Scientist: The target is a bacterial Big-1 domain-containing protein, possibly just one domain of it: MVTVQVRWKGSNQPVKGSRVALGFDGLDRGVTSPQYTDSNGEARFSGSGTGEVYVDGTTRYTGRLDGRIVVYIPGP

The starting binder is a nanobody, numbered sequentially along its chain: EVQLVESGGGLVQAGGSLRLSCAASGSISGILIFGWYRQAPGKQRVVVASISQSGKASYSNSVKGRFTISRDNAKNTVYLQMNSLKPEDTAVYYCWLIDAYFRPYWGQGTQVTVSS

Predicted structure:
């Protein structure tokens, strides 16, 4: 289980409606179906491993994909 | 619409080298994953190499140590440097990508022929 929370870098407020996906490492790299963040800025994914978090098509995190991950995007 | 155009294929002697390029053009919303696969006559397509947006590369065991994938994000272009080529590397090589909306795209392919 991976929970990604997206926050605005400036205000530190949760971001609703961001398109989030995970890309797990490997030759046949799987990218999850996108999930849109909820009112708490959160999106949830099954599975675990290593790889990347994409927010609106941009890599915002690289590393272990397990448990809770908080990422920041530029703006308010 | 996204178009992928491969180049750099051809005929080469065993032990030689070849560099493939693939440029993505059109209405590209971003590229998360670039990669190469190949299809030899009468066989299924198999993935050869892939590279993430952050530059992390992965290779099949059959090409590891001989092939190097790289990408130029400013040019939306992926490369495959193929060294120490063997006759069994003979195939049509296709580039592919996953865009920012997780949609896959495939090129039309370029022939690589490695002679003894």
């Amino acid at each position: 289980m991976v929970t990604v929370q997206v926050r605005w870098k400036g205000s530190n407020q949760p971001v609703k409606g961001s398109r989030v996906a995970l890309g797990f490492d490997g030759l046949d790299r799987g990218v999850t179906s996108p999930q849109y963040t909820d009112s708490n800025g959160e999106a949830r994914f099954s599975g675990s491993g290593t790889g990347e978090v994409y927010v609106d098509g941009t890599t915002r995190y690289t590393g272990r994909l397990d448990g809770r991950i908080v990422v920041y995007i530029p703006g308010p | 619409e996204v178009q992928l155009v491969e180049s750099g294929g051809g005929l080469v002697q065993a032990g030689g080298s070849l560099r493939l390029s693939c440029a993505a053009s059109g209405s590209i919303s971003g590229i998360l994953i670039f990669g190469w696969y190949r299809q030899a006559p009468g066989k299924q397509r198999v993935v050869v190499a892939s590279i993430s947006q952050s530059g992390k590369a992965s290779y099949s065991n059959s090409v590891k140590g001989r092939f190097t994938i790289s990408r130029d994000n400013a040019k939306n272009t992926v490369y495959l440097q193929m060294n120490s080529l063997k006759p069994e590397d003979t195939a049509v090589y296709y580039c592919w990508l996953i865009d920012a909306y997780f949609r896959p795209y495939w090129g039309q392919g370029t022939q690589v022929t490695v002679s003894s």

Colleague: All the structures and outcomes here are computed predictions, untested by experiment.

Scientist: What happens with S to E at position 50, in the binder's CDR2?

Colleague: It is predicted to be neutral, so the starting sequence remains the working design. S50 hydrogen bonds to the target's R29 and L27 backbone. E50 instead rests against L27 and bonds to the D28 backbone, close to that residue's like charge. Binder contacts also shift from R29 toward the target's G30 and V31, and the gains and losses may cancel.

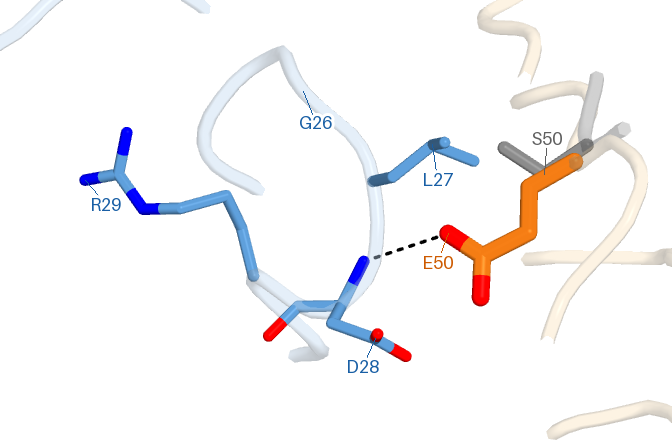
S to E at position 50 near target G26, L27, D28 and R29, with the old side chain gray, the new one orange and target residues blue. Dashes in these pictures mark polar contacts in a single prediction; some don't hold up in repeat predictions, and the text doesn't count them.

Scientist: And L to R at position 32, in CDR1?

Colleague: That design ranks far worse. L32 lies against the target's Y54 and G57, whereas with arginine no reliable binding arrangement emerges. A long, charged side chain probably suits that aromatic and backbone surface poorly.

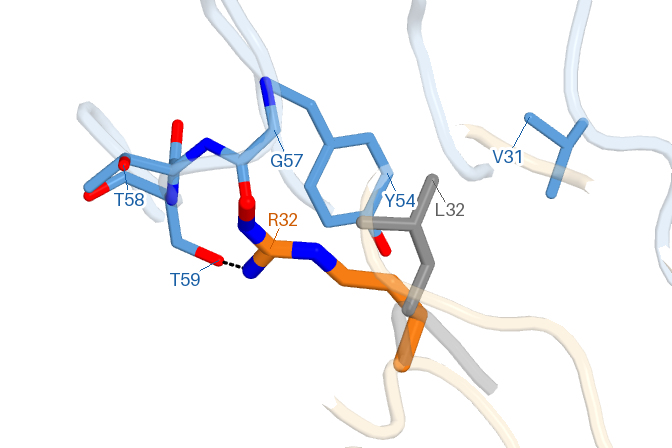
L to R at position 32, with target V31, Y54, G57, T58 and T59.

Scientist: Next door, what about I to D at position 33?

Colleague: Predicted affinity decreases. I33 leans on the target's R29, so an acid might seem a natural partner, but the complex can no longer be placed with confidence. The isoleucine's nonpolar bulk may matter more than an opposite charge.

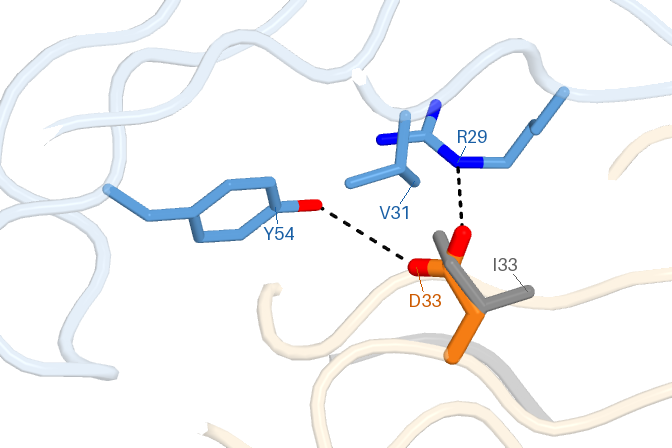
I to D at position 33, with target R29, V31 and Y54.

Scientist: How does K to H at position 56, in CDR2, compare?

Colleague: It ranks about level and is not kept. K56 forms a salt bridge with the target's D25. Histidine replaces that with a hydrogen bond, still touches D25 and retains the backbone bond to the target's R29. The salt bridge itself appears dispensable.

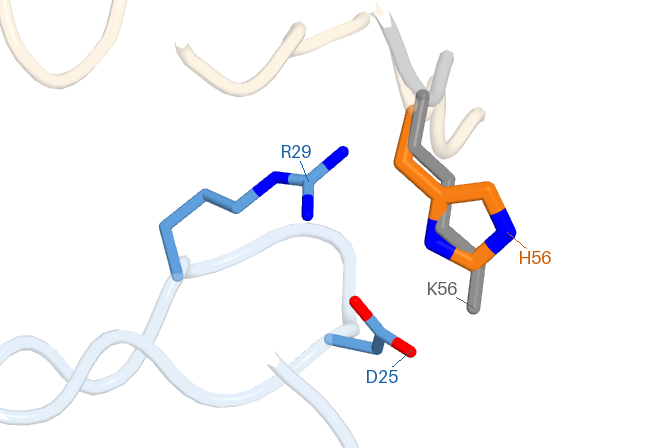
K to H at position 56, with target D25 and R29.

Scientist: What does I to P at position 98 do in CDR3?

Colleague: Predicted affinity is essentially unchanged, and I98 stays. Neither residue makes lasting contact with the target, which may explain the tolerance. The binder's I33 and S50 pick up contacts with the target's V31 and R29 respectively, without evident benefit.

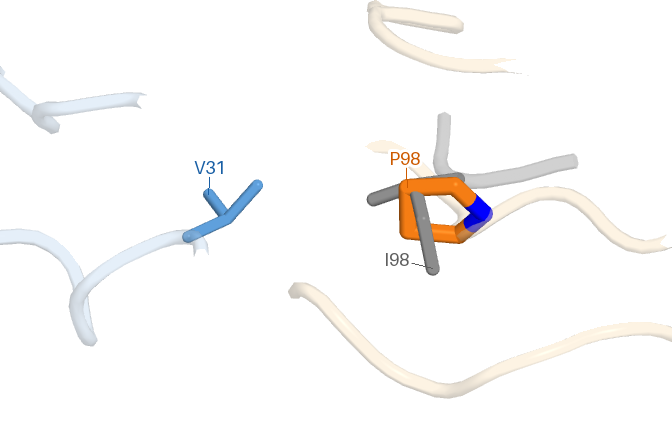
I to P at position 98, with target V31.

Scientist: Back in CDR2, how about S to N at position 58?

Colleague: It is inferior by the score. S58 sits against the target's L27, and asparagine reaches G26 as well. It touches more of that loop without adding a hydrogen bond, though the contacts don't clearly explain the decline.

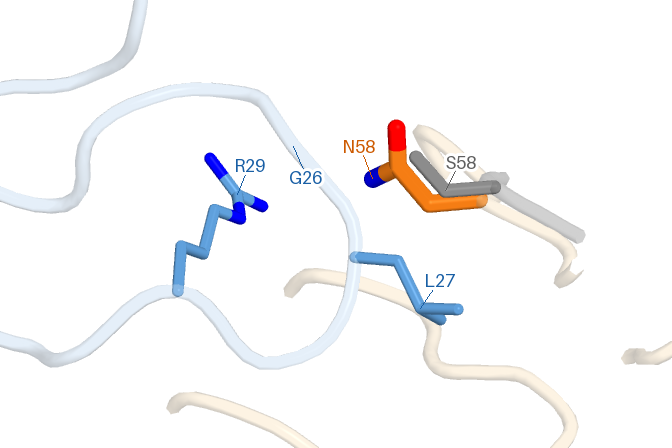
S to N at position 58, with target G26, L27 and R29.

Scientist: And S to H at position 54, in the same loop?

Colleague: The swap is predicted to be deleterious. The binder's S54 hydrogen bonds to E52, on a target strand. Histidine loses touch with E52 and settles against the target's T59 and T62, which apparently does not compensate.

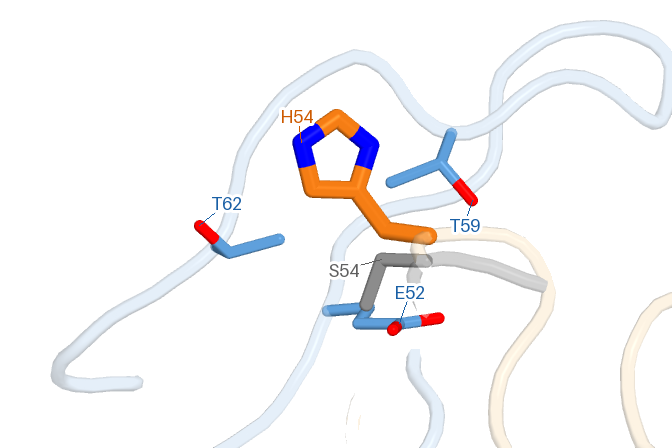
S to H at position 54, with target E52, T59 and T62.

Scientist: What about the longer acid at position 33, I to E?

Colleague: This design ranks worse. Glutamate gives up isoleucine's contact with the target's R29 and only grazes G30 and V31. The binder's S50 also loses its bond to the target's L27 backbone, and K56 loses its packing against D25 and its backbone bond to R29. Both acids fare poorly, so I33 may help seat this target loop against CDR2.

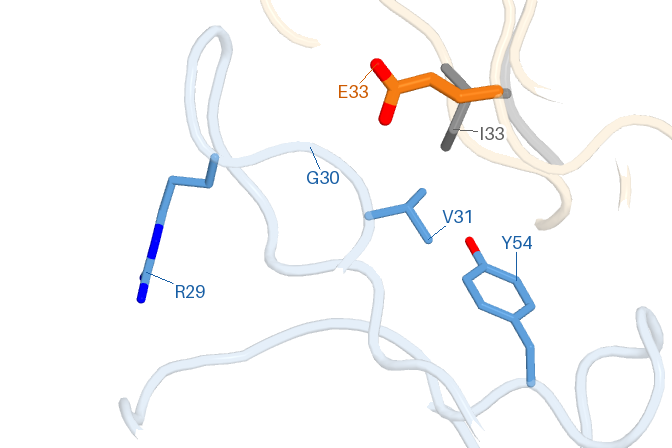
I to E at position 33, with target R29, G30, V31 and Y54.

Scientist: What comes of S to D at position 58?

Colleague: Predicted affinity increases, and this becomes the working design. Where serine only touches the target's L27, aspartate lies against G26 and L27, hydrogen bonds to the G26 backbone and forms a salt bridge with R29. Similarly sized asparagine makes neither bond, which points to the carboxylate. The binder's I33 and S50 gain contacts too, but the same ones bring no benefit with P98.

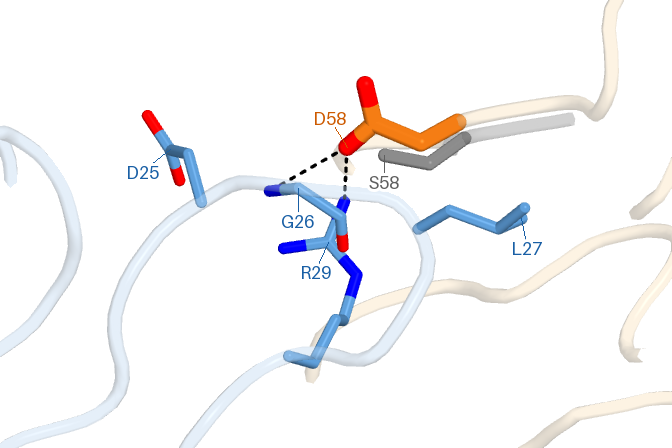
S to D at position 58, with target D25, G26, L27 and R29.

Scientist: With D58 in place, what does S to G at position 54 do?

Colleague: It ranks worse. In the working design, S54 bonds to the target's E52 through both its backbone and its hydroxyl. Glycine keeps only the backbone bond, suggesting that side-chain contact with E52 is worth having.

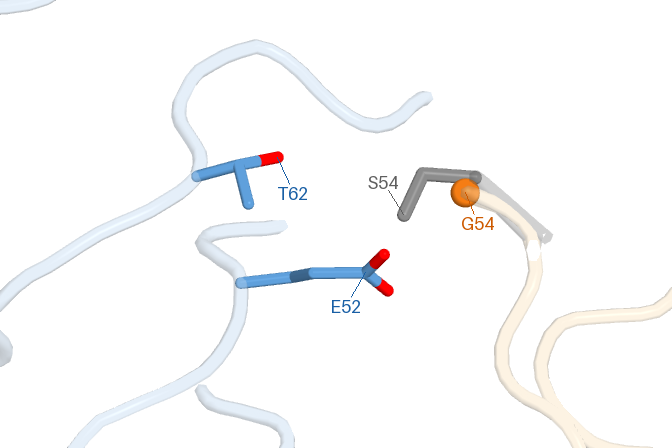
S to G at position 54, with target E52 and T62.

Scientist: And Y to F at position 101, in CDR3?

Colleague: The two are about equal by the score, so tyrosine stays. Y101 lies against the target's R19 and hydrogen bonds to it. Phenylalanine keeps the packing without the bond, so the ring seems to supply most of what this position offers.

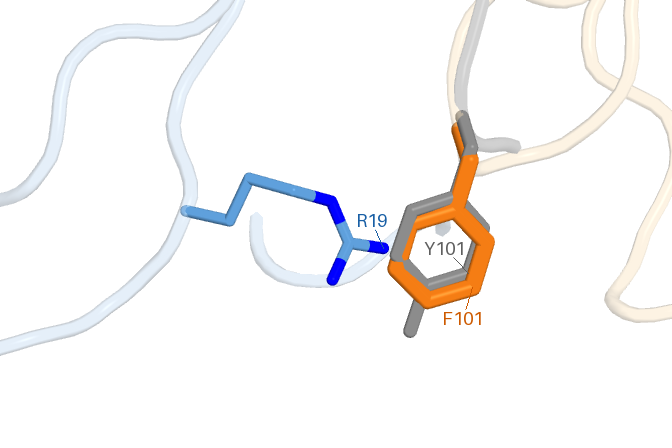
Y to F at position 101, with target R19.

Scientist: How does L to N at position 32 fare?

Colleague: Predicted affinity decreases sharply. Leucine's fit against the target's Y54 and G57 gives way to a complex too uncertain to interpret. Asparagine is uncharged and close to leucine in size, so the failure it shares with arginine suggests a need for hydrophobicity.

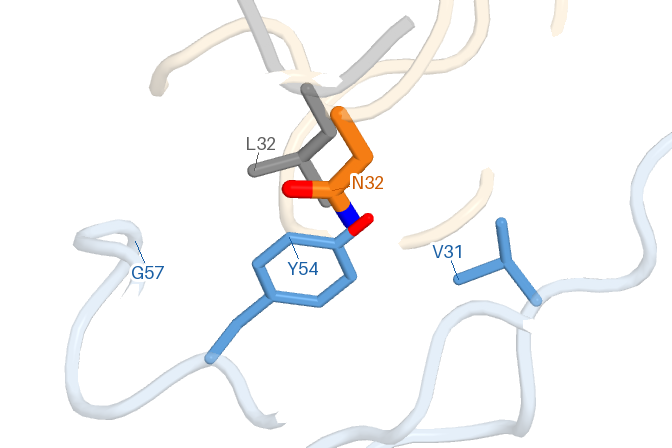
L to N at position 32, with target V31, Y54 and G57.

Scientist: What about D to M at position 58?

Colleague: It is far inferior by the score. Methionine touches the target's D25 and G26, but loses aspartate's R29 salt bridge, G26 hydrogen bond and L27 contact. The binder's I33 also parts from the target's V31, and S54 loses its backbone bond to E52. Nonpolar bulk seems a poor substitute for the carboxylate.

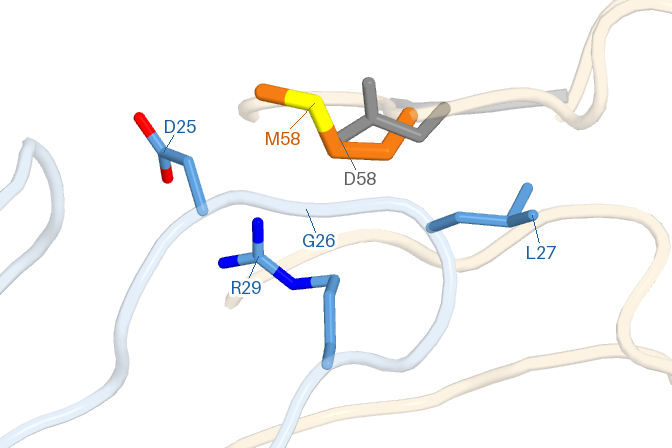
D to M at position 58, with target D25, G26, L27 and R29.

Scientist: And D to P at that same position?

Colleague: That is predicted to be strongly deleterious. Proline still lies against the target's G26 and L27 but makes neither of aspartate's polar bonds, and it may also strain the binder's backbone. A new contact between the binder's F102 and the target's Y54 does not offset this.

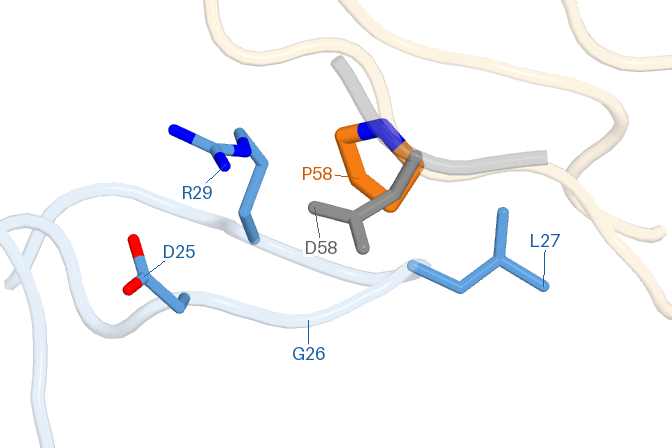
D to P at position 58, with target D25, G26, L27 and R29.

Scientist: What does S to I at position 50 give?

Colleague: The design ranks worse. Serine hydrogen bonds to the target's L27 backbone and R29, and also nestles against R29, while isoleucine merely touches L27. Since glutamate is tolerated in the starting design and finds another backbone partner, the preference may be for some hydrogen bond to this loop.

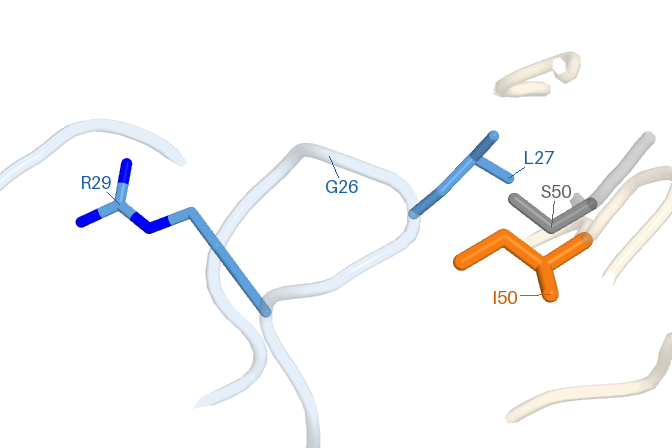
S to I at position 50, with target G26, L27 and R29.

Scientist: In CDR3, how about F to I at position 102?

Colleague: It is far superior by the score and joins D58 in the working design. Phenylalanine contacts the target's A21, V31 and P34, and isoleucine only V31 and P34. A smaller, branched side chain may fit this nonpolar patch more comfortably, but the contacts alone don't explain so large a gain.

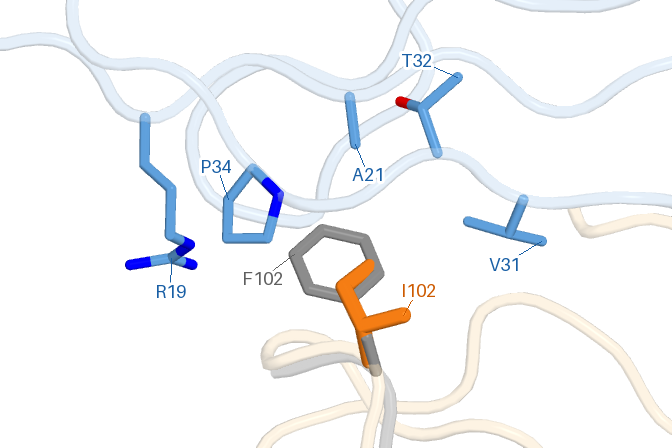
F to I at position 102, with target R19, A21, V31, T32 and P34.

Scientist: And A to L at position 57, in CDR2?

Colleague: Predicted affinity decreases greatly. Alanine just brushes the target's R29, and leucine has no persistent target contact. The binder's S50 loses its hold on R29 and S54 its backbone bond to the target's E52, although I102 gains contact with A21. The extra bulk may disturb how CDR2 sits.

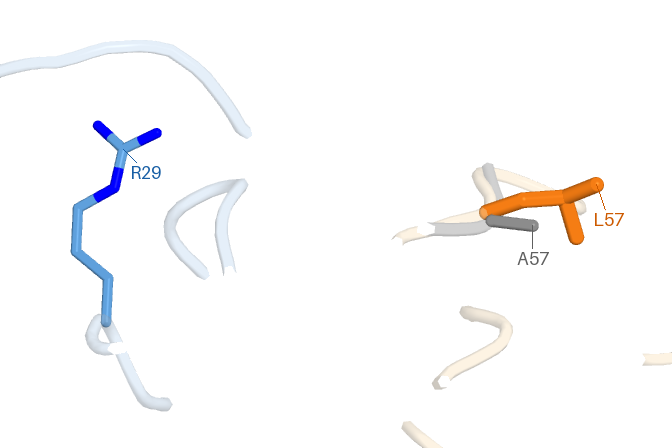
A to L at position 57, with target R29.

Scientist: What about S to K at position 54?

Colleague: It is predicted to be neutral and is not carried forward. Lysine loses serine's side-chain bond to the target's E52 but keeps the backbone bond and lies along E52 and T59. The binder's Q53 gains a backbone bond to E52, while K56 loses its salt bridge with the target's D25 and sits near the like-charged R29. Unlike glycine or histidine, lysine keeps its side chain against E52, which may be why it is tolerated.

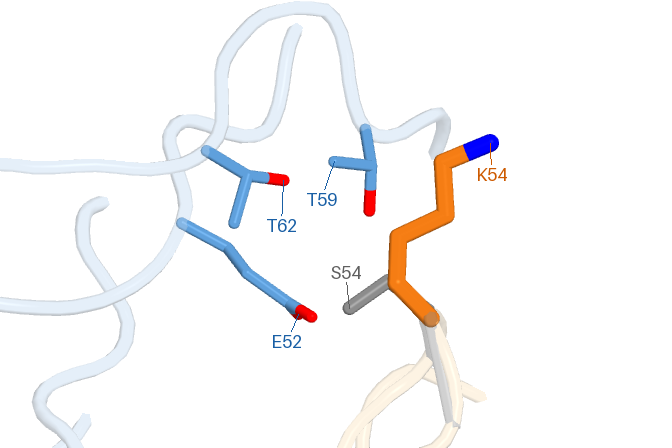
S to K at position 54, with target E52, T59 and T62.

Scientist: Which design is best overall?

Colleague: The one with S to D at position 58 and F to I at position 102. It ranks far better than the start, and its interface is predicted with confidence: EVQLVESGGGLVQAGGSLRLSCAASGSISGILIFGWYRQAPGKQRVVVASISQSGKADYSNSVKGRFTISRDNAKNTVYLQMNSLKPEDTAVYYCWLIDAYIRPYWGQGTQVTVSS

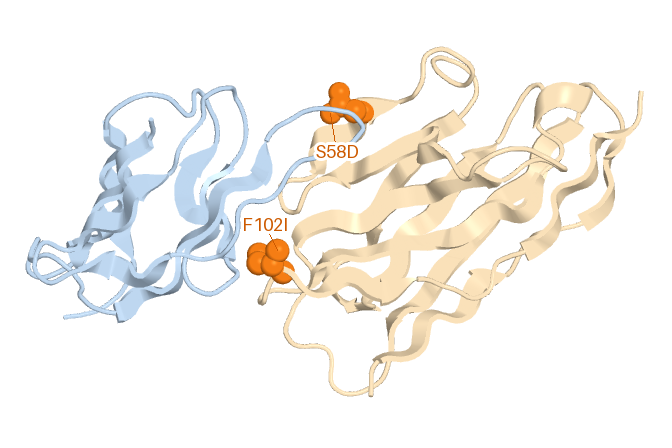
The whole final complex, with the target pale blue, the binder pale orange and the side chains that differ from the start as orange spheres.

Scientist: So what does this target want from a binder?

Colleague: Around the target's loop from D25 to V31, the predictions favor aspartate at binder position 58, bonding to R29 and the G26 backbone. They also favor a hydrogen-bonding side chain at 50, lysine or histidine at 56, and isoleucine at 33. At the target's E52, serine or lysine serves at binder position 54. The binder's S52 and Q53 bond to E52 and the G57 to T59 region, and its framework V47 touches L27, but no swap tests those three.

For packing, the predictions favor leucine at binder position 32 against the target's Y54, an aromatic ring at 101 against R19, and isoleucine over phenylalanine at 102 against V31 and P34. They disfavor polar or charged replacements at 32, acids at 33, isoleucine at 50, glycine or histidine at 54, leucine's bulk at 57, and giving up the carboxylate at 58.